The target is the bacterial small ribosomal subunit protein bS16: MVKIRLKRMGAKKRPFYRVVVADSRSPRDGRFIEEIGTYDPLAEPAAIQINTERALHWLETGAQPSDTARSLLRKAGVMREFHERRAGRNSQ

The starting binder is a nanobody, numbered sequentially along its chain: QVQLQESGGGLVQPGGSLRLSCAASGDISKIWLLGWYRQSPGKQRELVATIYDDGDTYHVYSVKGRFTISRENAKNAWYLQMNSLKPEDTGVYYCHAVTFDIDESWGQGTQVTVSS

The predicted pose of the binder on its target:
Amino acid sequence: MVKIRLKRMGAKKRPFYRVVVADSRSPRDGRFIEEIGTYDPLAEPAAIQINTERALHWLETGAQPSDTARSLLRKAGVMREFHERRAGRNSQ
Amino acid sequence: QVQLQESGGGLVQPGGSLRLSCAASGDISKIWLLGWYRQSPGKQRELVATIYDDGDTYHVYSVKGRFTISRENAKNAWYLQMNSLKPEDTGVYYCHAVTFDIDESWGQGTQVTVSS
């Protein structure tokens, strides 16, 4: 099972996160398949950068975002686009 | 939704200490990150310290060793212990929370003045 989750940059460092695609059996801070974005919660404004096409690809193949990753994808517009694409396909 | 209220600011002499408090209400179980920021007049607000939900902390270099962020779960409160205060620490201090669903909340700020 493939998941979309956040990977924290080292303990004791300024909070900064990578949004990654990983096998569910991989350790949270271990190897991942692809980095699809970043999140800097301490920037003003907070910086959310998502590669939309890569995120959509993984979602369409059944990747499961964690709750926090889903919220980032939603704020970036990815979840809306994903649902619209599924609704369009189902109407064919 | 999280609401934040800062307290504990005031006027102190250089070398003095203050303890700032941030009281949280609302969906406080959702708080993932909590940070203290400060803003001097005419400058951009800057990060001072952050505490993660697992208790790990981060302090910017200019305050490391002098300031300590901490959490008291029983009171739903966070603190910034400020020791060895300097005039350059003067500013409005803000509490900032980020939730697991990526909502942000700011307090209204508390004034800290370090002057002879």
């Amino acid at each position: 099972m493939v998941k979309i989750r956040l990977k924290r940059m080292g303990a004791k460092k300024r909070p900064f996160y990578r949004v990654v695609v990983a096998d569910s059996r991989s350790p949270r801070d271990g190897r991942f398949i692809e980095e699809i974005g970043t999140y800097d919660p301490l920037a003003e404004p907070a910086a959310i950068q998502i590669n939309t096409e890569r995120a959509l690809h993984w979602l369409e193949t059944g990747a499961q975002p964690s709750d926090t990753a889903r919220s980032l994808l939603r704020k970036a517009g990815v979840m809306r686009e994903f649902h619209e694409r599924r609704a369009g396909r189902n109407s064919q | 939704q999280v609401q934040l209220q800062e307290s504990g600011g005031g006027l102190v002499q250089p070398g003095g200490s203050l303890r700032l408090s941030c009281a949280a209400s609302g969906d406080i179980s959702k708080i993932w990150l909590l940070g203290w920021y400060r803003q001097s007049p005419g400058k951009q607000r800057e990060l001072v310290a952050t505490i993660y939900d697992d208790g790990d902390t981060y302090h910017v270099y200019s305050v490391k060793g002098r300031f300590t962020i901490s959490r008291e779960n029983a009171k739903n409160a966070w603190y910034l212990q400020m020791n060895s205060l300097k005039p350059e620490d003067t500013g409005v201090y803000y509490c900032h929370a980020v939730t697991f669903d990526i909502d942000e909340s700011w307090g209204q700020g508390t004034q800290v003045t370090v002057s002879s």

Nothing here is measured in a laboratory; structures and outcomes alike are computational predictions.

For binding to the target, glutamate in place of the binder's Asp54 together with aspartate in place of Tyr58 is predicted to be very harmful. In the starting design, our template, these CDR2 residues engage the target through a salt bridge from Asp54 to Arg8 and the packing of Tyr58 against Lys13, Arg14 and Pro15. The variant has no reliable docking geometry, and the two replacements cannot be judged separately.

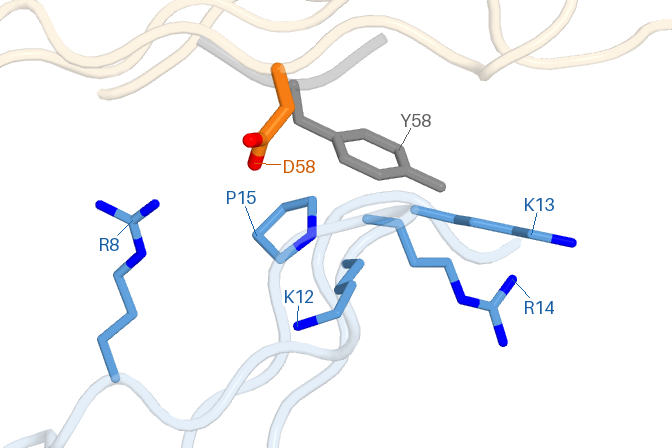
Aspartate in place of Tyr58 near the target's Lys13, Arg14 and Pro15, with the old side chain gray, the new one orange and target residues blue. Dashes in these pictures mark polar contacts in a single prediction; the discussion ignores those that don't recur across predictions.

In this model, leucine in place of Tyr58 appears to leave the binder much worse at binding. This single replacement is enough to unsettle the complex. Hydrophobicity alone evidently falls short, perhaps because the target's Lys13–Pro15 loop needs a broad, flat ring to lie against.

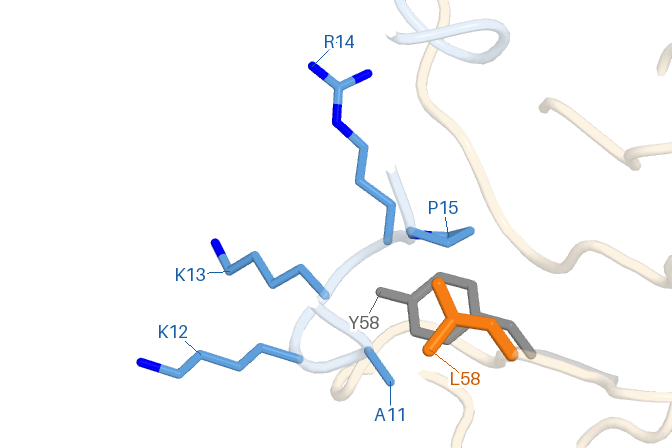
Leucine in place of Tyr58, with the target's Lys13, Arg14 and Pro15.

With methionine in place of Trp32 and histidine in place of Glu104, binding is expected to improve greatly. In CDR1, Trp32 touches the target's Leu6, Tyr17, Tyr39 and Thr68, whereas methionine keeps only Tyr17. In CDR3, Glu104 merely grazes the target's Ala46, whereas histidine hydrogen-bonds to its Tyr39 and rests on Pro41. The new contacts could explain the gain, as could relief from a bulky indole. Both replacements enter the template.

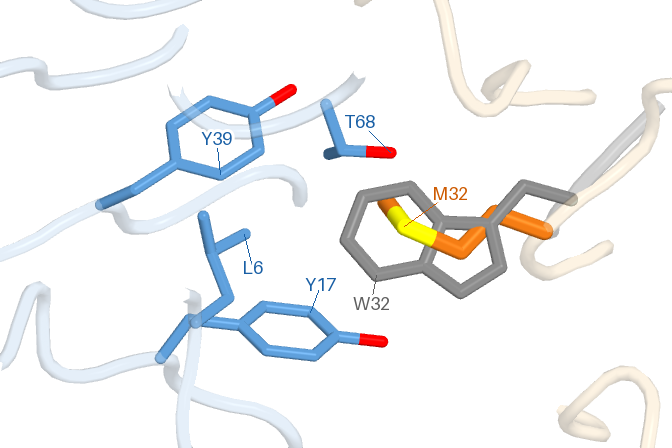
Methionine in place of Trp32, with the target's Leu6, Tyr17, Tyr39 and Thr68.

The variant with isoleucine in place of Leu33 is predicted to associate about as readily as the template. This CDR1 side chain keeps the target's Pro41 and adds Pro15 and Tyr17, while the binder's Asp56 shifts its packing from the target's Arg8 to Ala11 and Lys12. The extra contacts bring no evident benefit, and leucine stays.

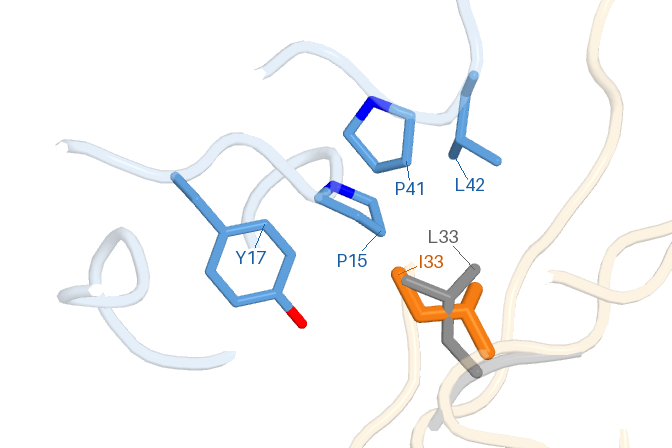
Isoleucine in place of Leu33, with the target's Pro15, Tyr17 and Pro41.

Lysine in place of Tyr52, combined with aspartate in place of Tyr58, is a large predicted loss for binding. Tyr52, also in CDR2, lies against the target's Arg8 and Pro15, and with both rings gone no convincing complex forms. Lysine might be repelled by that arginine, but losing Tyr58 could account for the result by itself.

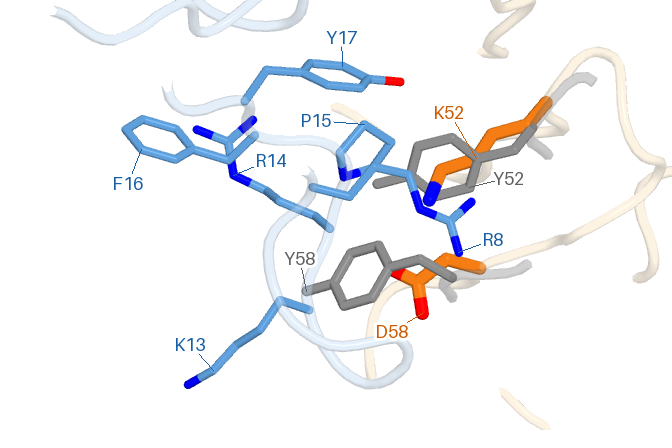
Lysine in place of Tyr52 and aspartate in place of Tyr58, with the target's Arg8, Lys13, Arg14 and Pro15.

For leucine in place of Tyr58 with glutamate in place of Phe100, the computed verdict is strongly detrimental. Leucine holds the target's Pro15 but gives up Lys13 and Arg14, and the binder's Thr50 also loses Pro15. In CDR3, position 100 keeps its backbone hydrogen bond to the target's Thr68. The visible damage thus centers on CDR2, consistent with leucine covering too little of the loop.

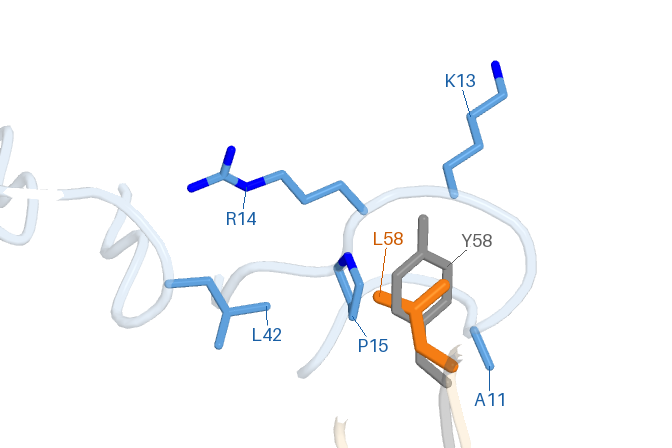
Leucine in place of Tyr58, with the target's Ala11, Lys13, Arg14 and Pro15.

Alanine in place of Ile102 is predicted to do great harm to binding. This CDR3 isoleucine nestles between the target's Tyr39 and the helical residues Ser71, Leu72 and Lys75. A methyl group presumably cannot fill that space, and the binder no longer finds a dependable orientation.

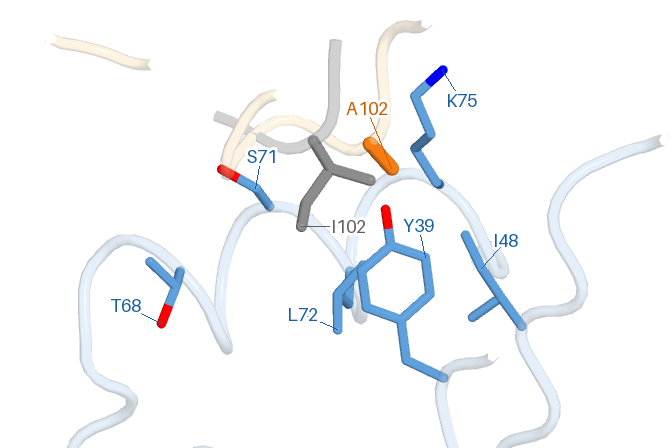
Alanine in place of Ile102, with the target's Tyr39, Ser71, Leu72 and Lys75.

Threonine in place of Leu33 appears to make the modelled binder far worse at holding the target. Leucine sits on the target's Pro41, and the variant has no well-defined bound position. Since isoleucine is tolerated, branching is an unlikely culprit; smaller size and a polar hydroxyl are more plausible.

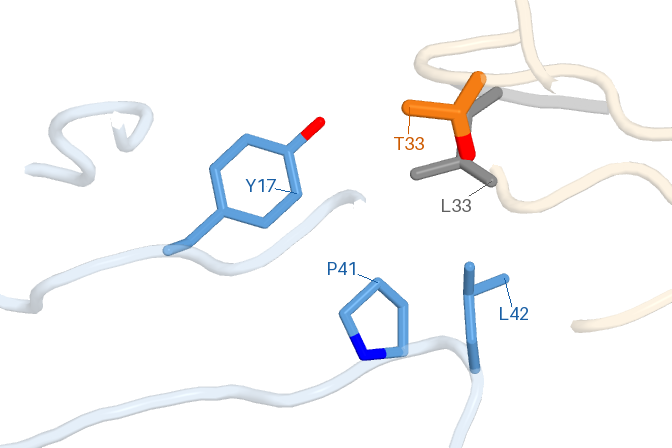
Threonine in place of Leu33, with the target's Tyr17, Pro41 and Leu42.

If we put tryptophan in place of Leu33 and tyrosine in place of Thr57, binding is expected to weaken sharply. Thr57, in CDR2, has no persistent contact to lose, and the variant cannot be placed with confidence. An indole may be too large beside the target's Pro41, though the tyrosine could contribute too.

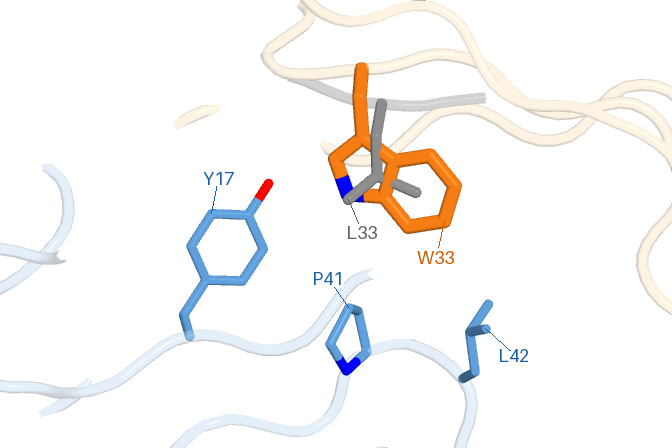
Tryptophan in place of Leu33, with the target's Tyr17, Pro41 and Leu42.

The variant carrying aspartate in place of Tyr58 and leucine in place of Ile102 is predicted to associate far less readily than the template. The replacements affect both the target's Lys13–Pro15 loop and its site around Leu72, and no clear binding mode survives. With Tyr58 gone, we cannot tell whether leucine would serve at 102.

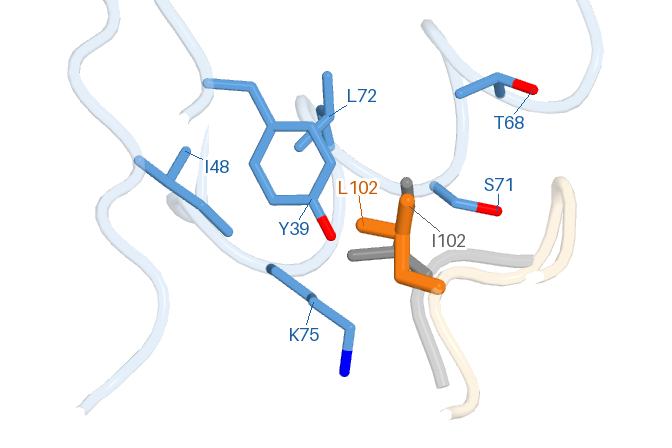
Leucine in place of Ile102, with the target's Tyr39, Ser71, Leu72 and Lys75.

Phenylalanine in place of Met32 with glutamate in place of Ile102 is a heavy loss for modelled binding. Methionine's contact with the target's Tyr17 and isoleucine's fit against the helix give way to an uncertain complex. Although the target's Lys75 is close, burying a carboxylate beside its Tyr39 and Leu72 is probably costly. The phenylalanine's share is unknown.

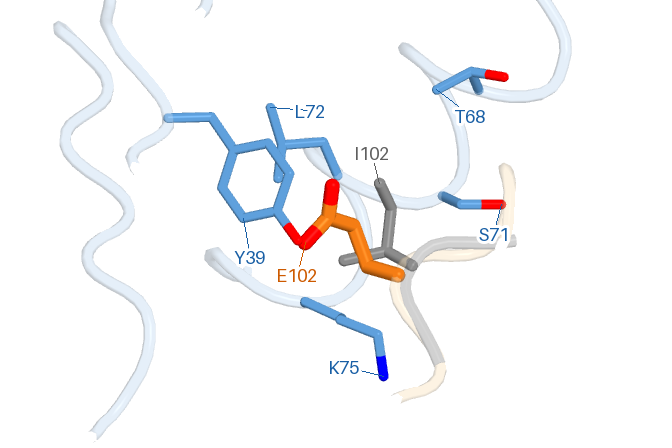
Glutamate in place of Ile102, overlaid on the template's bound position, with the target's Tyr39, Ser71, Leu72 and Lys75.

With leucine in place of Thr50 and aspartate in place of Tyr52, the prediction is severely detrimental. Leucine keeps this CDR2 position's contacts with the target's Pro15 and Leu42, while aspartate trades packing on Arg8 and Pro15 for a salt bridge to Arg8. The binder's Asp56 gains the target's Ala11 and Lys12, but Asp54 loses its own salt bridge, and framework residues Tyr37 and Leu47 let go of the target's Leu42. Either replacement might be disturbing how the binder sits.

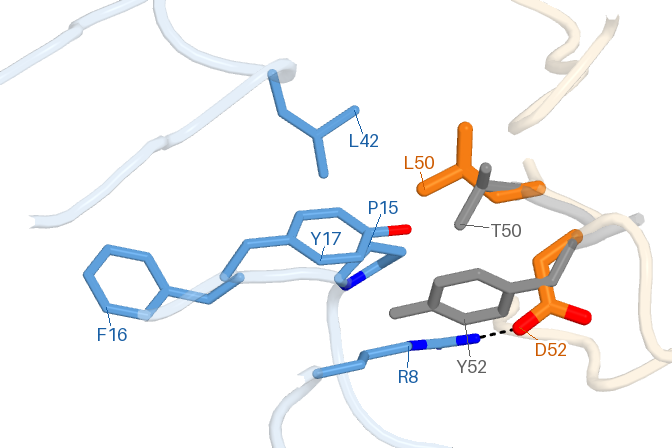
Aspartate in place of Tyr52 and leucine in place of Thr50, with the target's Arg8, Pro15 and Leu42.

For binding, phenylalanine in place of Tyr58 alongside alanine in place of Ile102 is computed to be highly damaging. Phenylalanine preserves a ring for the target's Lys13–Pro15 loop, yet docking is unreliable. Alanine at 102 does that alone, so we learn nothing about the tyrosine's hydroxyl.

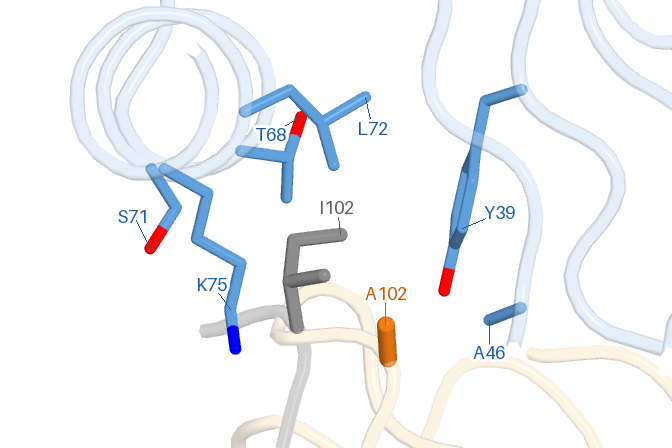
Alanine in place of Ile102, with the target's Tyr39, Thr68, Leu72 and Lys75.

In the model, glutamate in place of Tyr52 leaves the binder better at binding. It retains the packing against the target's Arg8 and Pro15, and adds a salt bridge to Arg8 and a hydrogen bond to Tyr17. The binder's Asp56 again moves toward the target's Ala11 and the Lys12 backbone. Being longer than aspartate, glutamate seemingly supplies charge without sacrificing packing. This becomes the template.

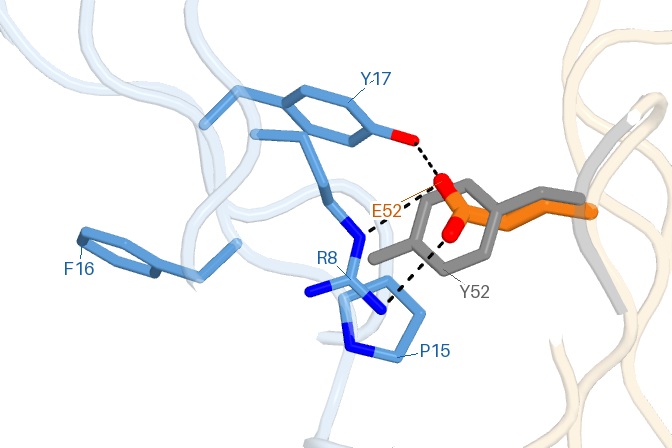
Glutamate in place of Tyr52, with the target's Arg8, Pro15 and Tyr17.

If glutamate goes in place of Leu33 and aspartate in place of Glu52, predicted binding falls steeply. Leu33 in this template touches the target's Pro15, Pro41 and Leu42; glutamate keeps only Pro15, reaching instead for Arg8 and Tyr17. Asp52 still pairs with the target's Arg8 but loses its packing and hydrogen bond. Crowding carboxylates around one arginine probably repays little of the lost nonpolar contact.

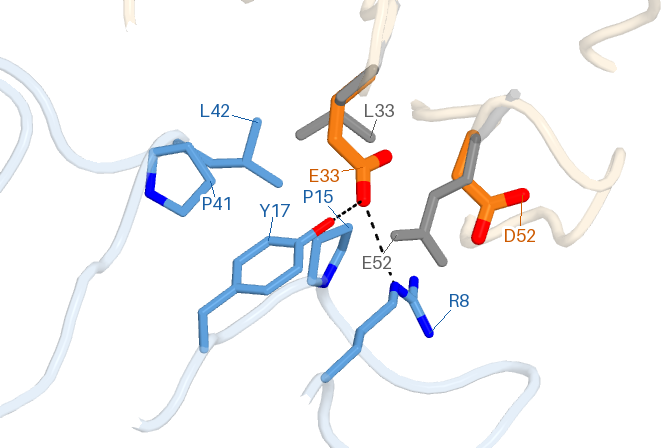
Glutamate in place of Leu33 and aspartate in place of Glu52, with the target's Arg8, Pro15, Tyr17 and Pro41.

The variant with isoleucine in place of Leu33 and serine in place of Asp53 is expected to associate more readily than the template. Isoleucine keeps the target's Pro15 and Pro41 but drops Leu42, and neither residue at CDR2 position 53 makes a lasting contact. The binder's Arg45 and Asp56 gain packing on the target's Glu44 and Lys12, respectively. Isoleucine alone was neutral in an earlier template, and the contacts do not reveal which replacement helps. Both are carried forward.

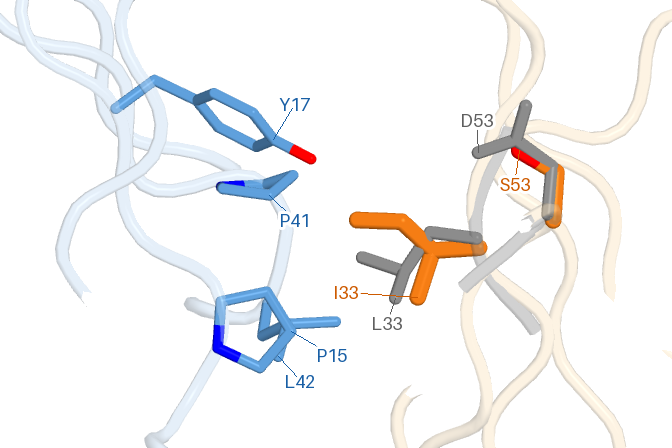
Isoleucine in place of Leu33, with the target's Pro15, Pro41 and Leu42.

Methionine in place of Asp56 is essentially neutral for predicted binding. It keeps the target's Ala11 but loses the salt bridge to Arg8 and the contacts with Lys12, including the backbone hydrogen bond. These seem dispensable, perhaps because the binder's Glu52 already pairs with that arginine. The template keeps aspartate.

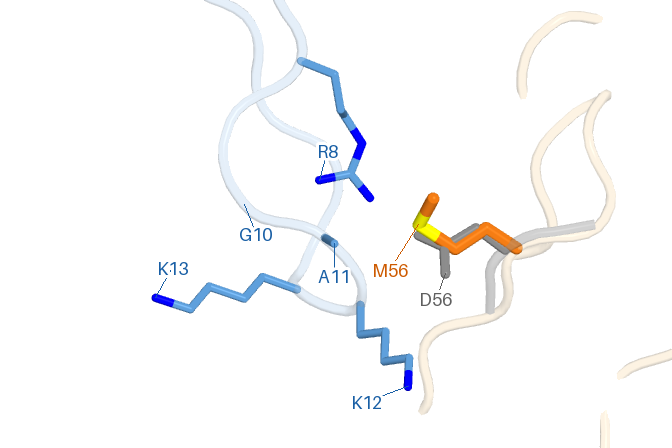
Methionine in place of Asp56, with the target's Arg8, Ala11 and Lys12.

The best design therefore carries Met32, Ile33, Glu52, Ser53 and His104, and is predicted to bind far better than the start, with a confidently modelled interface: QVQLQESGGGLVQPGGSLRLSCAASGDISKIMILGWYRQSPGKQRELVATIESDGDTYHVYSVKGRFTISRENAKNAWYLQMNSLKPEDTGVYYCHAVTFDIDHSWGQGTQVTVSS

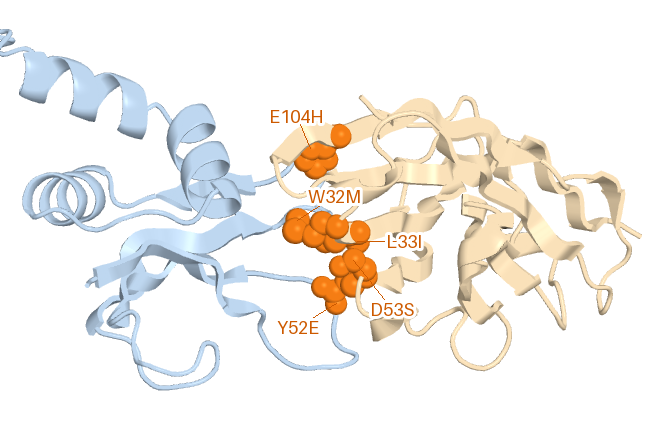
The final complex, with the target pale blue, the binder pale orange and side chains that differ from the start as orange spheres.

The predictions favor a binder that lays tyrosine at 58 along the target's Lys13–Pro15 loop and fills the space by its Tyr39 and Leu72 with isoleucine at 102. Position 33 suits a medium-sized aliphatic side chain, leucine or isoleucine, against the target's prolines. At 52 they favor glutamate, which both packs and pairs with the target's Arg8, while 56 accepts aspartate or methionine. Methionine at 32 with histidine at 104 is favored as a pair, though only the histidine keeps clear contacts in the final complex. Framework residues Tyr37, Arg45, Leu47 and Trp106, never varied, complete the interface at the target's Leu42 and Glu44.

The models argue against removing the ring at 58, shrinking 102, or putting a small polar residue at 33. Charge at 33 or 102, tryptophan at 33, and aspartate or lysine at 52 also look unfavorable, though each appears only in combination. Above all, new salt bridges to this basic surface seem a poor exchange when they cost close packing.